# Side-chain changes in a minibinder against a flavodoxin-like protein

The binder covered a surface made mostly of loops, flanked by strands and the start of a helix, on a flavodoxin/nitric oxide synthase protein from Cellvibrionaceae.

Target sequence: MSRPVHIVVGSVMGTALNVATEVAKVLETLGHNVRISPAFDGNNLYQTEDEVLLICTSNTGMGDLPENILPLYALLTQTPPNIAGRHYGLINLGDSSYPNFAQAGTTLDEAMADIGATRVGTPCVLDAIYVDEPEEEACDWAKKWAQLL

Starting minibinder, 72 residues: DVEAMRRRIRKIRDRVIAFARENGLLTDEELKVAEQVFNFRIENAGKPMEKNFEKKFSGHPELLEKMYKIIQ

Modelled complex:
Amino acid sequence: MSRPVHIVVGSVMGTALNVATEVAKVLETLGHNVRISPAFDGNNLYQTEDEVLLICTSNTGMGDLPENILPLYALLTQTPPNIAGRHYGLINLGDSSYPNFAQAGTTLDEAMADIGATRVGTPCVLDAIYVDEPEEEACDWAKKWAQLL
Amino acid sequence: DVEAMRRRIRKIRDRVIAFARENGLLTDEELKVAEQVFNFRIENAGKPMEKNFEKKFSGHPELLEKMYKIIQ
């Protein structure tokens, strides 16, 4: 019934980590075993056959990835694991008052798809100039997203 | 709503400046210019501004690069 979820976080000021933490609580209430990598080290992207990845990342104002999630990008592009057919989701935190809005999250989404992974549902896009409570909005999204698992 | 957008940008400004100061990421002079950048964006929220922005801030490319890395 309840697939394990691995949340990999990219954050500079901690907002994306707070979002991931609150989303993890919701998923756990729904019966999922959740593990969070607040600074993914390149190992064990998927641990079990039914585990789902949830990428939760912010974007710099130039559309680049935060430093603490760069090891995920390096893994996917330099030494790609055999994850064809594996499932993932995306929470993408941006700020449309900066150039290259949401580009870092899109870069990871494309890297996952390029090696054959399948995105579950649509990405949760949280634009800081339109969203007051990103944690609440992400949790509402996560309840719906979990139904697709 | 432009006024809601300005409120959110002010909140972002305050968070970025506090974070940069607390972590020693910008000098005092850089913090002053960073505040001017945010205040310009607040004042011009909902309007095209790229030409006037470049005119005012193009002399600060290293600061802009640093600022753009200080986000969520």
């Amino acid at each position: 019934m309840s697939r394990p979820v691995h949340i990999v976080v990219g954050s500079v000021m901690g907002t994306a980590l707070n979002v991931a933490t609150e989303v993890a609580k919701v998923l756990e209430t729904l019966g999922h075993n959740v593990r969070i990598s607040p600074a993914f080290d390149g190992n064990n992207l998927y641990q079990t056959e039914d585990e789902v990845l949830l990428i939760c990342t912010s974007n710099t104002g130039m559309g680049d990835l935060p430093e603490n999630i760069l090891p995920l990008y390096a893994l996917l592009t330099q030494t790609p694991p055999n994850i064809a057919g594996r499932h993932y989701g995306l929470i993408n935190l941006g700020d449309s008052s900066y150039p290259n809005f949401a580009q870092a999250g899109t870069t990871l989404d494309e890297a996952m798809a390029d090696i054959g992974a399948t995105r579950v549902g649509t990405p949760c896009v949280l634009d800081a100039i339109y969203v007051d409570e990103p944690e609440e909005e992400a949790c509402d999204w996560a309840k719906k997203w979990a139904q697709l698992l | 709503d432009v006024e809601a957008m300005r409120r959110r940008i002010r909140k972002i400004r305050d968070r970025v400046i506090a974070f940069a100061r607390e972590n020693g990421l910008l000098t005092d002079e850089e913090l002053k210019v960073a505040e001017q950048v945010f205040n310009f964006r607040i004042e011009n929220a909902g309007k095209p501004m790229e030409k006037n922005f470049e005119k005012k801030f193009s002399g600060h490319p290293e600061l802009l690069e640093k600022m753009y890395k200080i986000i969520q």

The binder's first helix lay along target Val12 to Thr15 and Ala128 to Asp132, while its fourth helix and C-terminal tail reached target Ser58 to Met62 and Leu93 to Tyr98. All structures and effects below were computed, and none was confirmed by experiment. Each mutant was compared with the parent sequence, meaning the best design up to that point.

## R15K

R15K was predicted to be neutral. In helix 1, binder Arg15 had hydrogen-bonded to target Thr15, whereas lysine only grazed target Met13. That bond appeared dispensable, and the parent sequence was kept.

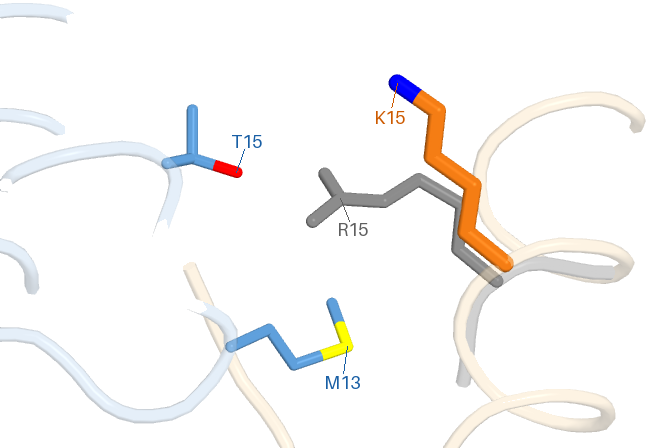
R15K beside target Met13 and Thr15, with the old side chain in gray, the new one in orange and target residues in blue. In every panel, a dashed line is a polar contact in that particular model; the text follows the consensus of the predictions, so the two can differ.

## R15Q

Predicted affinity also held steady with R15Q. Glutamine gave up both the bond to target Thr15 and the positive charge, suggesting that neither was essential. In the tail, binder Ile71 lost its backbone bond to target Met13, while Gln72 settled against target Gly94. Arg15 stayed.

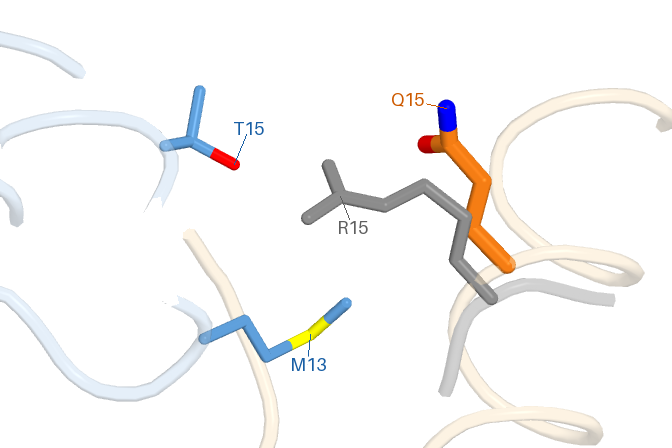
R15Q with target Met13 and Thr15.

## Q72Y

Q72Y was predicted to be deleterious. The binder's terminal Gln72 had bonded through its backbone to target Ser11, Val12, Thr15, Ala16 and Ser58, rested against Thr15 and Leu93, and hydrogen-bonded to the Gly94 backbone. The mutant could not be placed reliably, perhaps because a rigid ring was too bulky for this niche, and it was discarded.

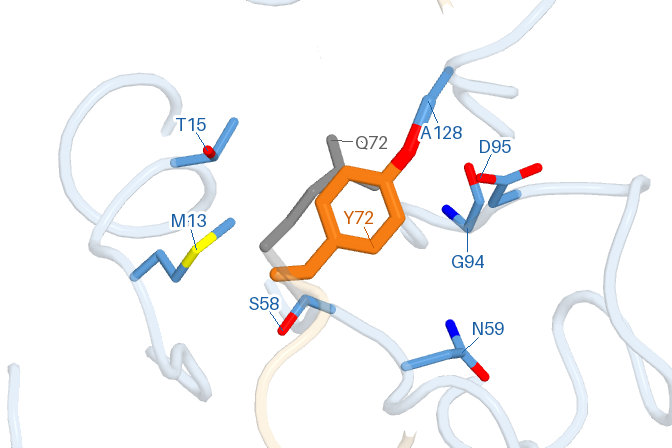
Q72Y among target Thr15, Ser58, Gly94 and their neighbors.

## F19Y+F38Y+I70L+I71V

Predicted affinity rose with F19Y+F38Y+I70L+I71V. In helix 1, Tyr19 kept phenylalanine's packing on target Met13 and added a hydrogen bond to the Val12 backbone, as its hydroxyl allows. Tyr38 in helix 2 still only brushed target Tyr98.

In the tail, Leu70 touched target Met13 more lightly than isoleucine had. The smaller Val71 retained the contacts with target Met13, Asn59 and Thr60 and also packed against Val12. No single change could be credited, and all four entered the parent sequence.

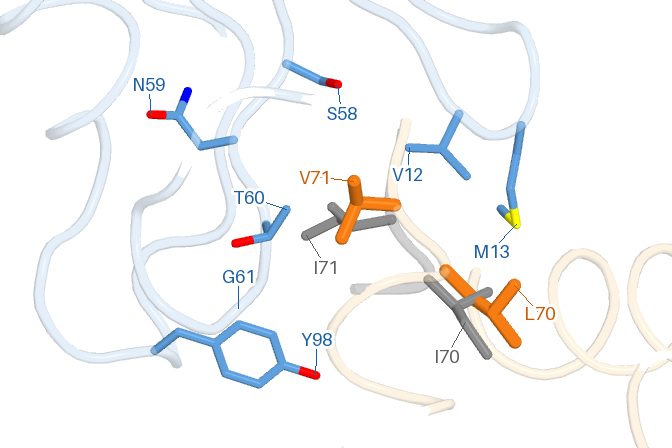
I71V and I70L near target Val12, Met13, Asn59 and Thr60.

## M49L

M49L left predicted binding essentially unchanged. Met49, in a binder loop, had made no consistent contact, while leucine lay against target Ser97 and Tyr98. The added packing brought no evident benefit and was not adopted.

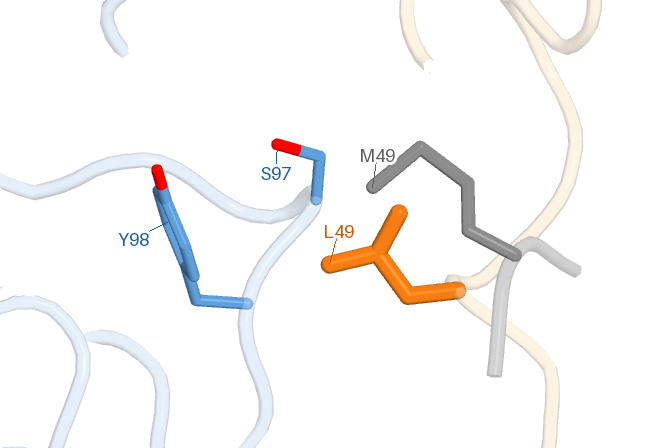
M49L beside target Ser97 and Tyr98.

## Q72K

Q72K was predicted to diminish binding sharply. Binder Gln72 had rested on target Thr15 and Leu93, with a backbone bond to Ser11, but the mutant had no dependable placement. A charged amine may have been poorly accommodated where a neutral amide fitted. Glutamine was retained.

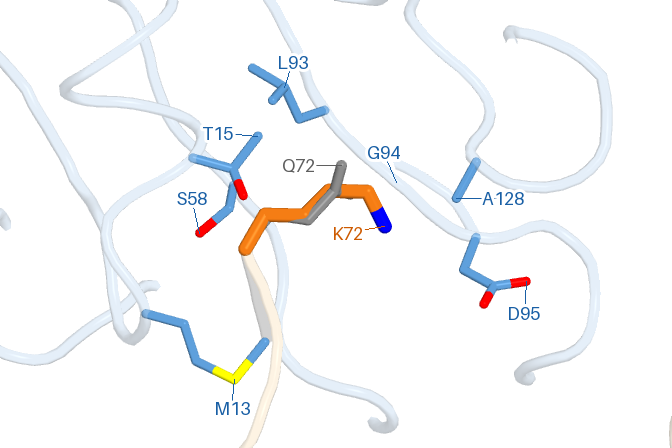
Q72K near target Thr15, Ser58 and Leu93.

## R8D

Predicted affinity fell steeply with R8D. From helix 1, Arg8 had formed a salt bridge with target Asp132, hydrogen-bonded to the Ile129 backbone and packed along Ile129 and Tyr130. The rejected mutant's binding geometry was uncertain, but aspartate probably lacked the necessary reach and would have set a negative charge near Asp132.

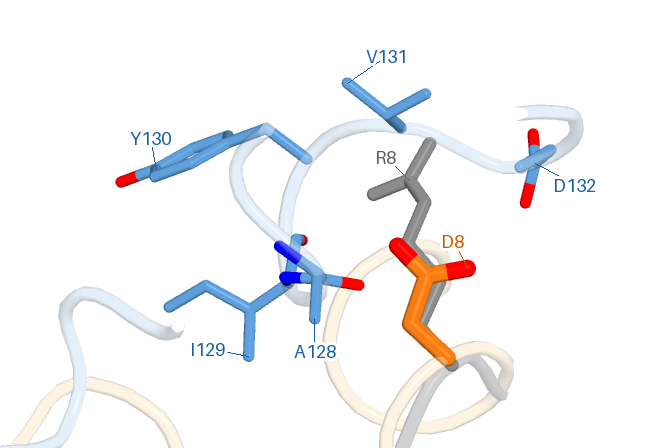
R8D laid onto the parent's pose, beside target Ile129, Tyr130 and Asp132.

## Q72T

Q72T was predicted to diminish binding. Threonine hydrogen-bonded to target Ser58 and the backbones of Met13 and Asn59, but lost glutamine's contacts with Ser11, Thr15 and Leu93. Binder Val71 shifted from target Val12, Met13 and Asn59 toward Gly61, Asp95 and Tyr98. The short, branched side chain apparently seated the tail less well, and it was not kept.

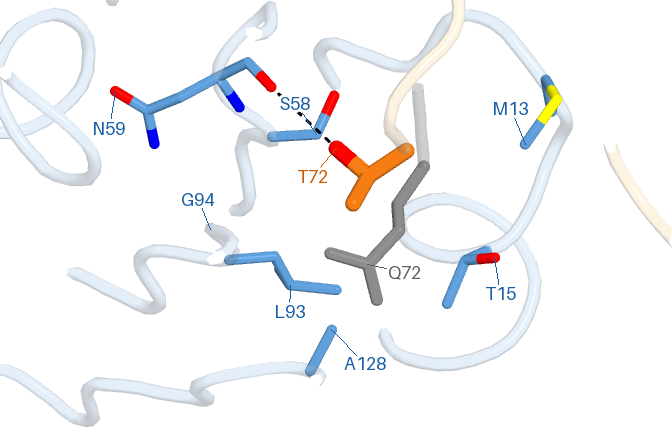
Q72T among target Met13, Thr15, Ser58 and Asn59.

## M5W+R7F+Y68L+V71M

M5W+R7F+Y68L+V71M was predicted to be strongly deleterious. In the parent's helix 1, Met5 had packed on target Tyr130 and Arg7 had paired with Asp132, a salt bridge phenylalanine cannot make. Binder Tyr68 in helix 4 had covered target Gly61, Met62 and Tyr98, with Val71 nearby on Asn59 and Thr60. Both ends of the binder changed and no reliable complex emerged, so the cause remained unresolved. The set was dropped.

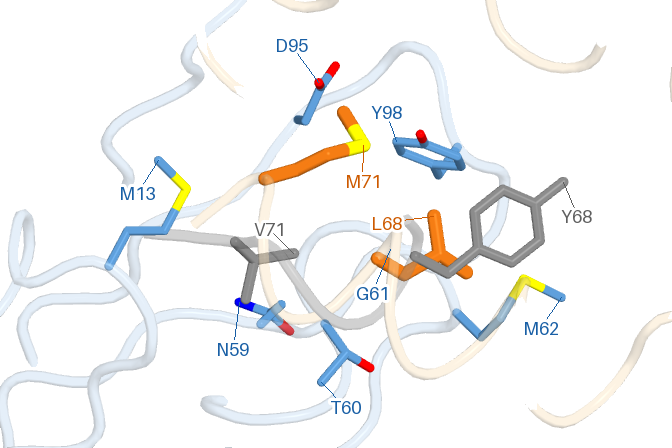
Y68L and V71M near target Asn59, Thr60, Gly61, Met62 and Tyr98.

## F53L

F53L was predicted to boost binding. Neither side chain at this helix 3 position made steady contact with the target. Elsewhere, however, binder Arg41 gained a hydrogen bond to the target Ser97 backbone, and binder Glu50 came to rest on target Pro99. The smaller leucine may have let the helices settle differently, and it joined the parent sequence.

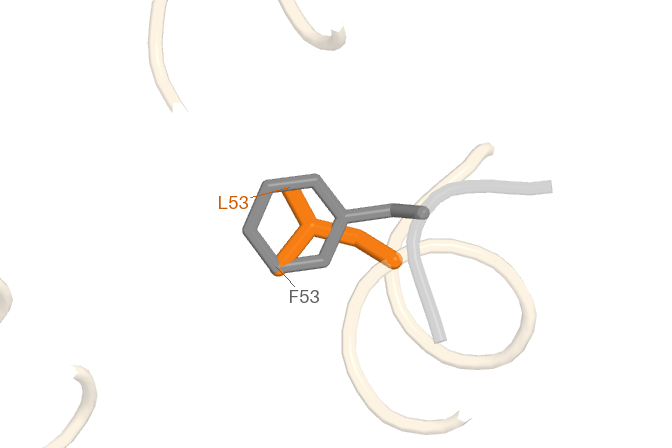
F53L, with no target residue close enough to be drawn.

## I9L+I12K+Y68M+K69L

With I9L+I12K+Y68M+K69L, predicted affinity fell markedly. In helix 1, Leu9 preserved packing on target Ile129, and Lys12 turned a glancing contact with target Asp95 into a salt bridge. In helix 4, Met68 kept tyrosine's partners, and Leu69 pressed on target Thr60, which lysine had only skimmed. Binder Glu50 left target Pro99, but the contacts hardly explained so large a fall. The parent sequence stood.

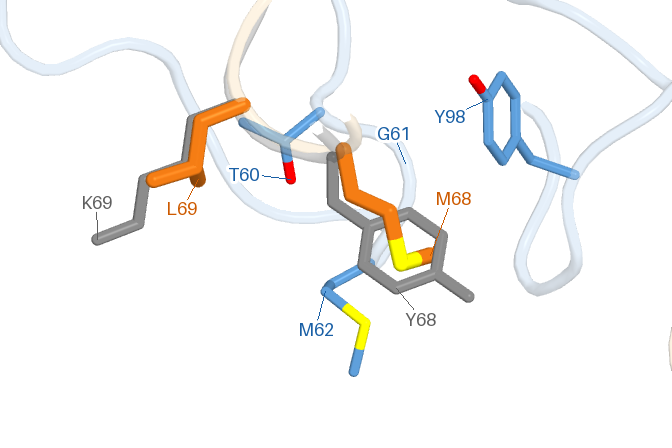
Y68M and K69L beside target Thr60, Gly61, Met62 and Tyr98.

## Q72K in the Leu53 background

Q72K was again predicted to be highly deleterious. This time lysine could be placed, lying against target Ser58 with backbone bonds to Val12 and Met13. Glutamine's contacts with target Ser11, Thr15 and Leu93 were gone, as was binder Val71's bond to Met13. Lysine seemed unable to fill glutamine's niche and was again rejected.

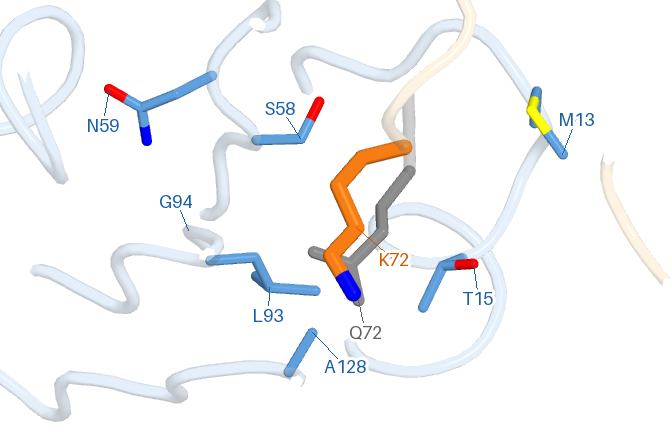
Q72K among target Met13, Thr15, Ser58 and Leu93.

## V16I+Y68S+K69A+Q72G

A large fall in predicted affinity followed V16I+Y68S+K69A+Q72G. Binder Ile16 still packed on target Met13, and Ala69 remained marginal. Ser68 kept the backbone bond to target Gly61 and bonded to the Met62 backbone, but lost the ring's packing on Met62 and Tyr98. Gly72 made backbone bonds to target Val12 and Ser58, yet had no side chain to lay against Thr15 and Leu93. These packing losses plausibly contributed, though neither was isolated, and the mutant was set aside.

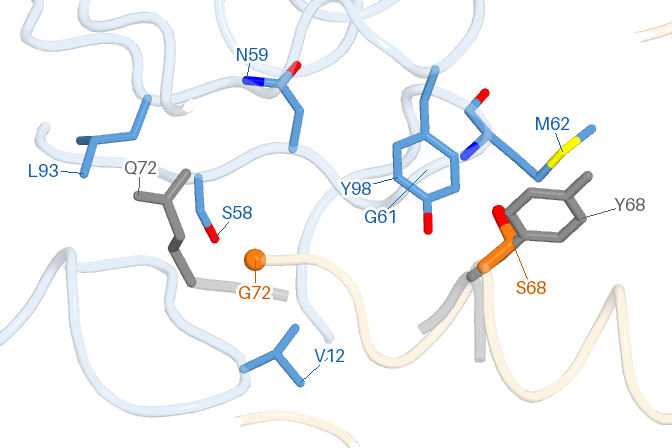
Q72G and Y68S near target Ser58, Met62, Leu93 and Tyr98.

## Y19F+K51P+L70I+V71I

Y19F+K51P+L70I+V71I was predicted to diminish binding greatly. Binder Phe19 lost the hydrogen bond to target Val12, and Ile70 packed more closely on Met13. Ile71 left target Val12 and Met13 and extended toward Gly61 and Tyr98. Position 51 stayed clear of the target, but proline lacks a backbone NH and may have disturbed helix 3. Its effect could not be separated from the three reversions, and none was kept.

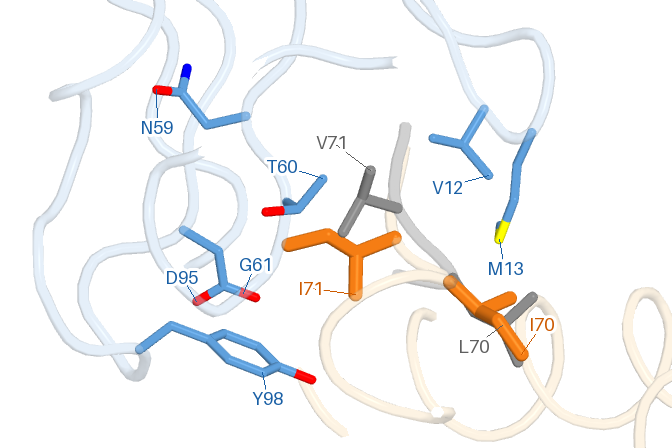
V71I and L70I near target Val12, Met13, Gly61 and Tyr98.

## Y19R

Y19R was predicted to be severely deleterious, and the mutant had no trustworthy bound arrangement. Binder Tyr19 had combined packing on target Met13 with a bond to the Val12 backbone. Arginine can donate hydrogen bonds, but its flexible, charged side chain probably suited this nonpolar patch less well than a ring. Tyrosine remained.

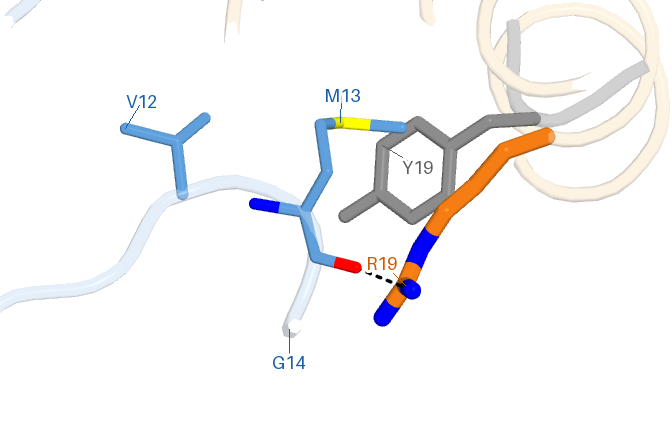
Y19R beside target Val12, Met13 and Gly14.

## E54M

E54M was predicted to be beneficial. Neither glutamate nor methionine at this helix 3 position consistently touched the target, but binder Arg41 gained a hydrogen bond to target Tyr98. The benefit was presumably indirect, through altered charge or packing within the binder. Met54 was carried forward.

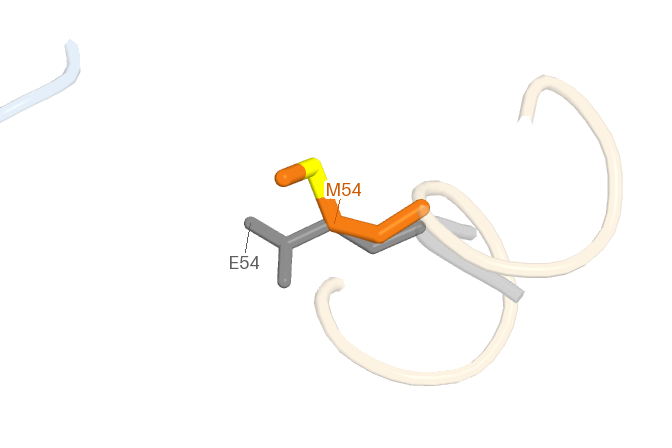
E54M, with no target residue within drawing range.

## I12L

Predicted affinity fell with I12L. In helix 1, Ile12 had lightly touched target Asp95 and Ala128, whereas leucine brushed Asp95 and Met13. Binder Arg41 also lost its bond to target Tyr98. The different branching may have nudged the interface, although such faint contacts offered little explanation. Isoleucine was kept.

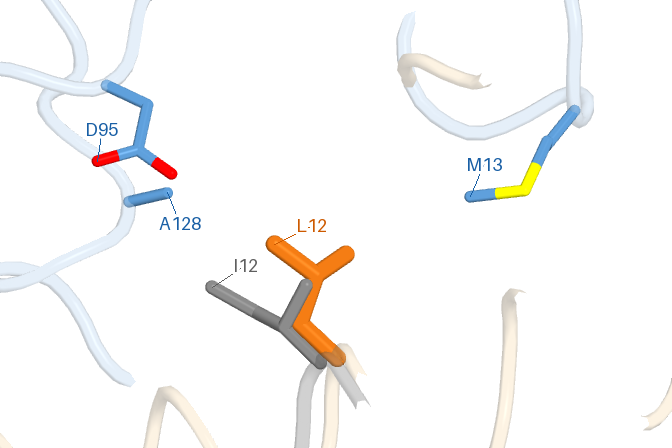
I12L near target Met13, Asp95 and Ala128.

## The final design and the target's preferences

The best design carried F19Y+F38Y+F53L+E54M+I70L+I71V. Its interface was modelled with confidence, and its predicted affinity was far above that of the starting design.

Final sequence: DVEAMRRRIRKIRDRVIAYARENGLLTDEELKVAEQVYNFRIENAGKPMEKNLMKKFSGHPELLEKMYKLVQ

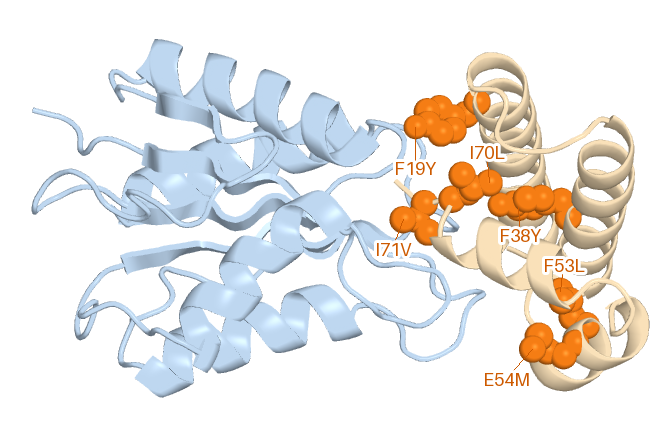
The final complex, with the target in pale blue, the binder in pale orange and side chains that differ from the start as orange spheres.

Along helix 1, the predictions favored a long, positive Arg8 reaching target Asp132 and the Ile129 backbone. Binder Arg7 shared that acidic partner, and nonpolar Met5 and Ile9 covered the target's Ile129–Tyr130 patch, though these three were never changed alone. Target Met13 was met by binder Val16 and the aromatic Tyr19, whose hydroxyl could reach the Val12 backbone. Position 12 did better with isoleucine than leucine, while position 15 tolerated lysine or glutamine.

At the C-terminus, the predictions favored a neutral, medium-length Gln72 against target Thr15 and Leu93, with its backbone bonded to nearby target residues. Compact Val71 and aromatic Tyr68 covered target Asn59 to Met62, although the evidence for them came only from combined changes. Leu53 and Met54 appeared to help indirectly, accompanied by new contacts from binder Arg41 and Glu50 to target Ser97 through Pro99.

The predictions argued against aspartate at binder position 8, arginine at 19, and tyrosine, lysine or threonine at 72. They also cautioned against judging a change by a new contact alone, since added packing or a fresh salt bridge did not always raise predicted affinity.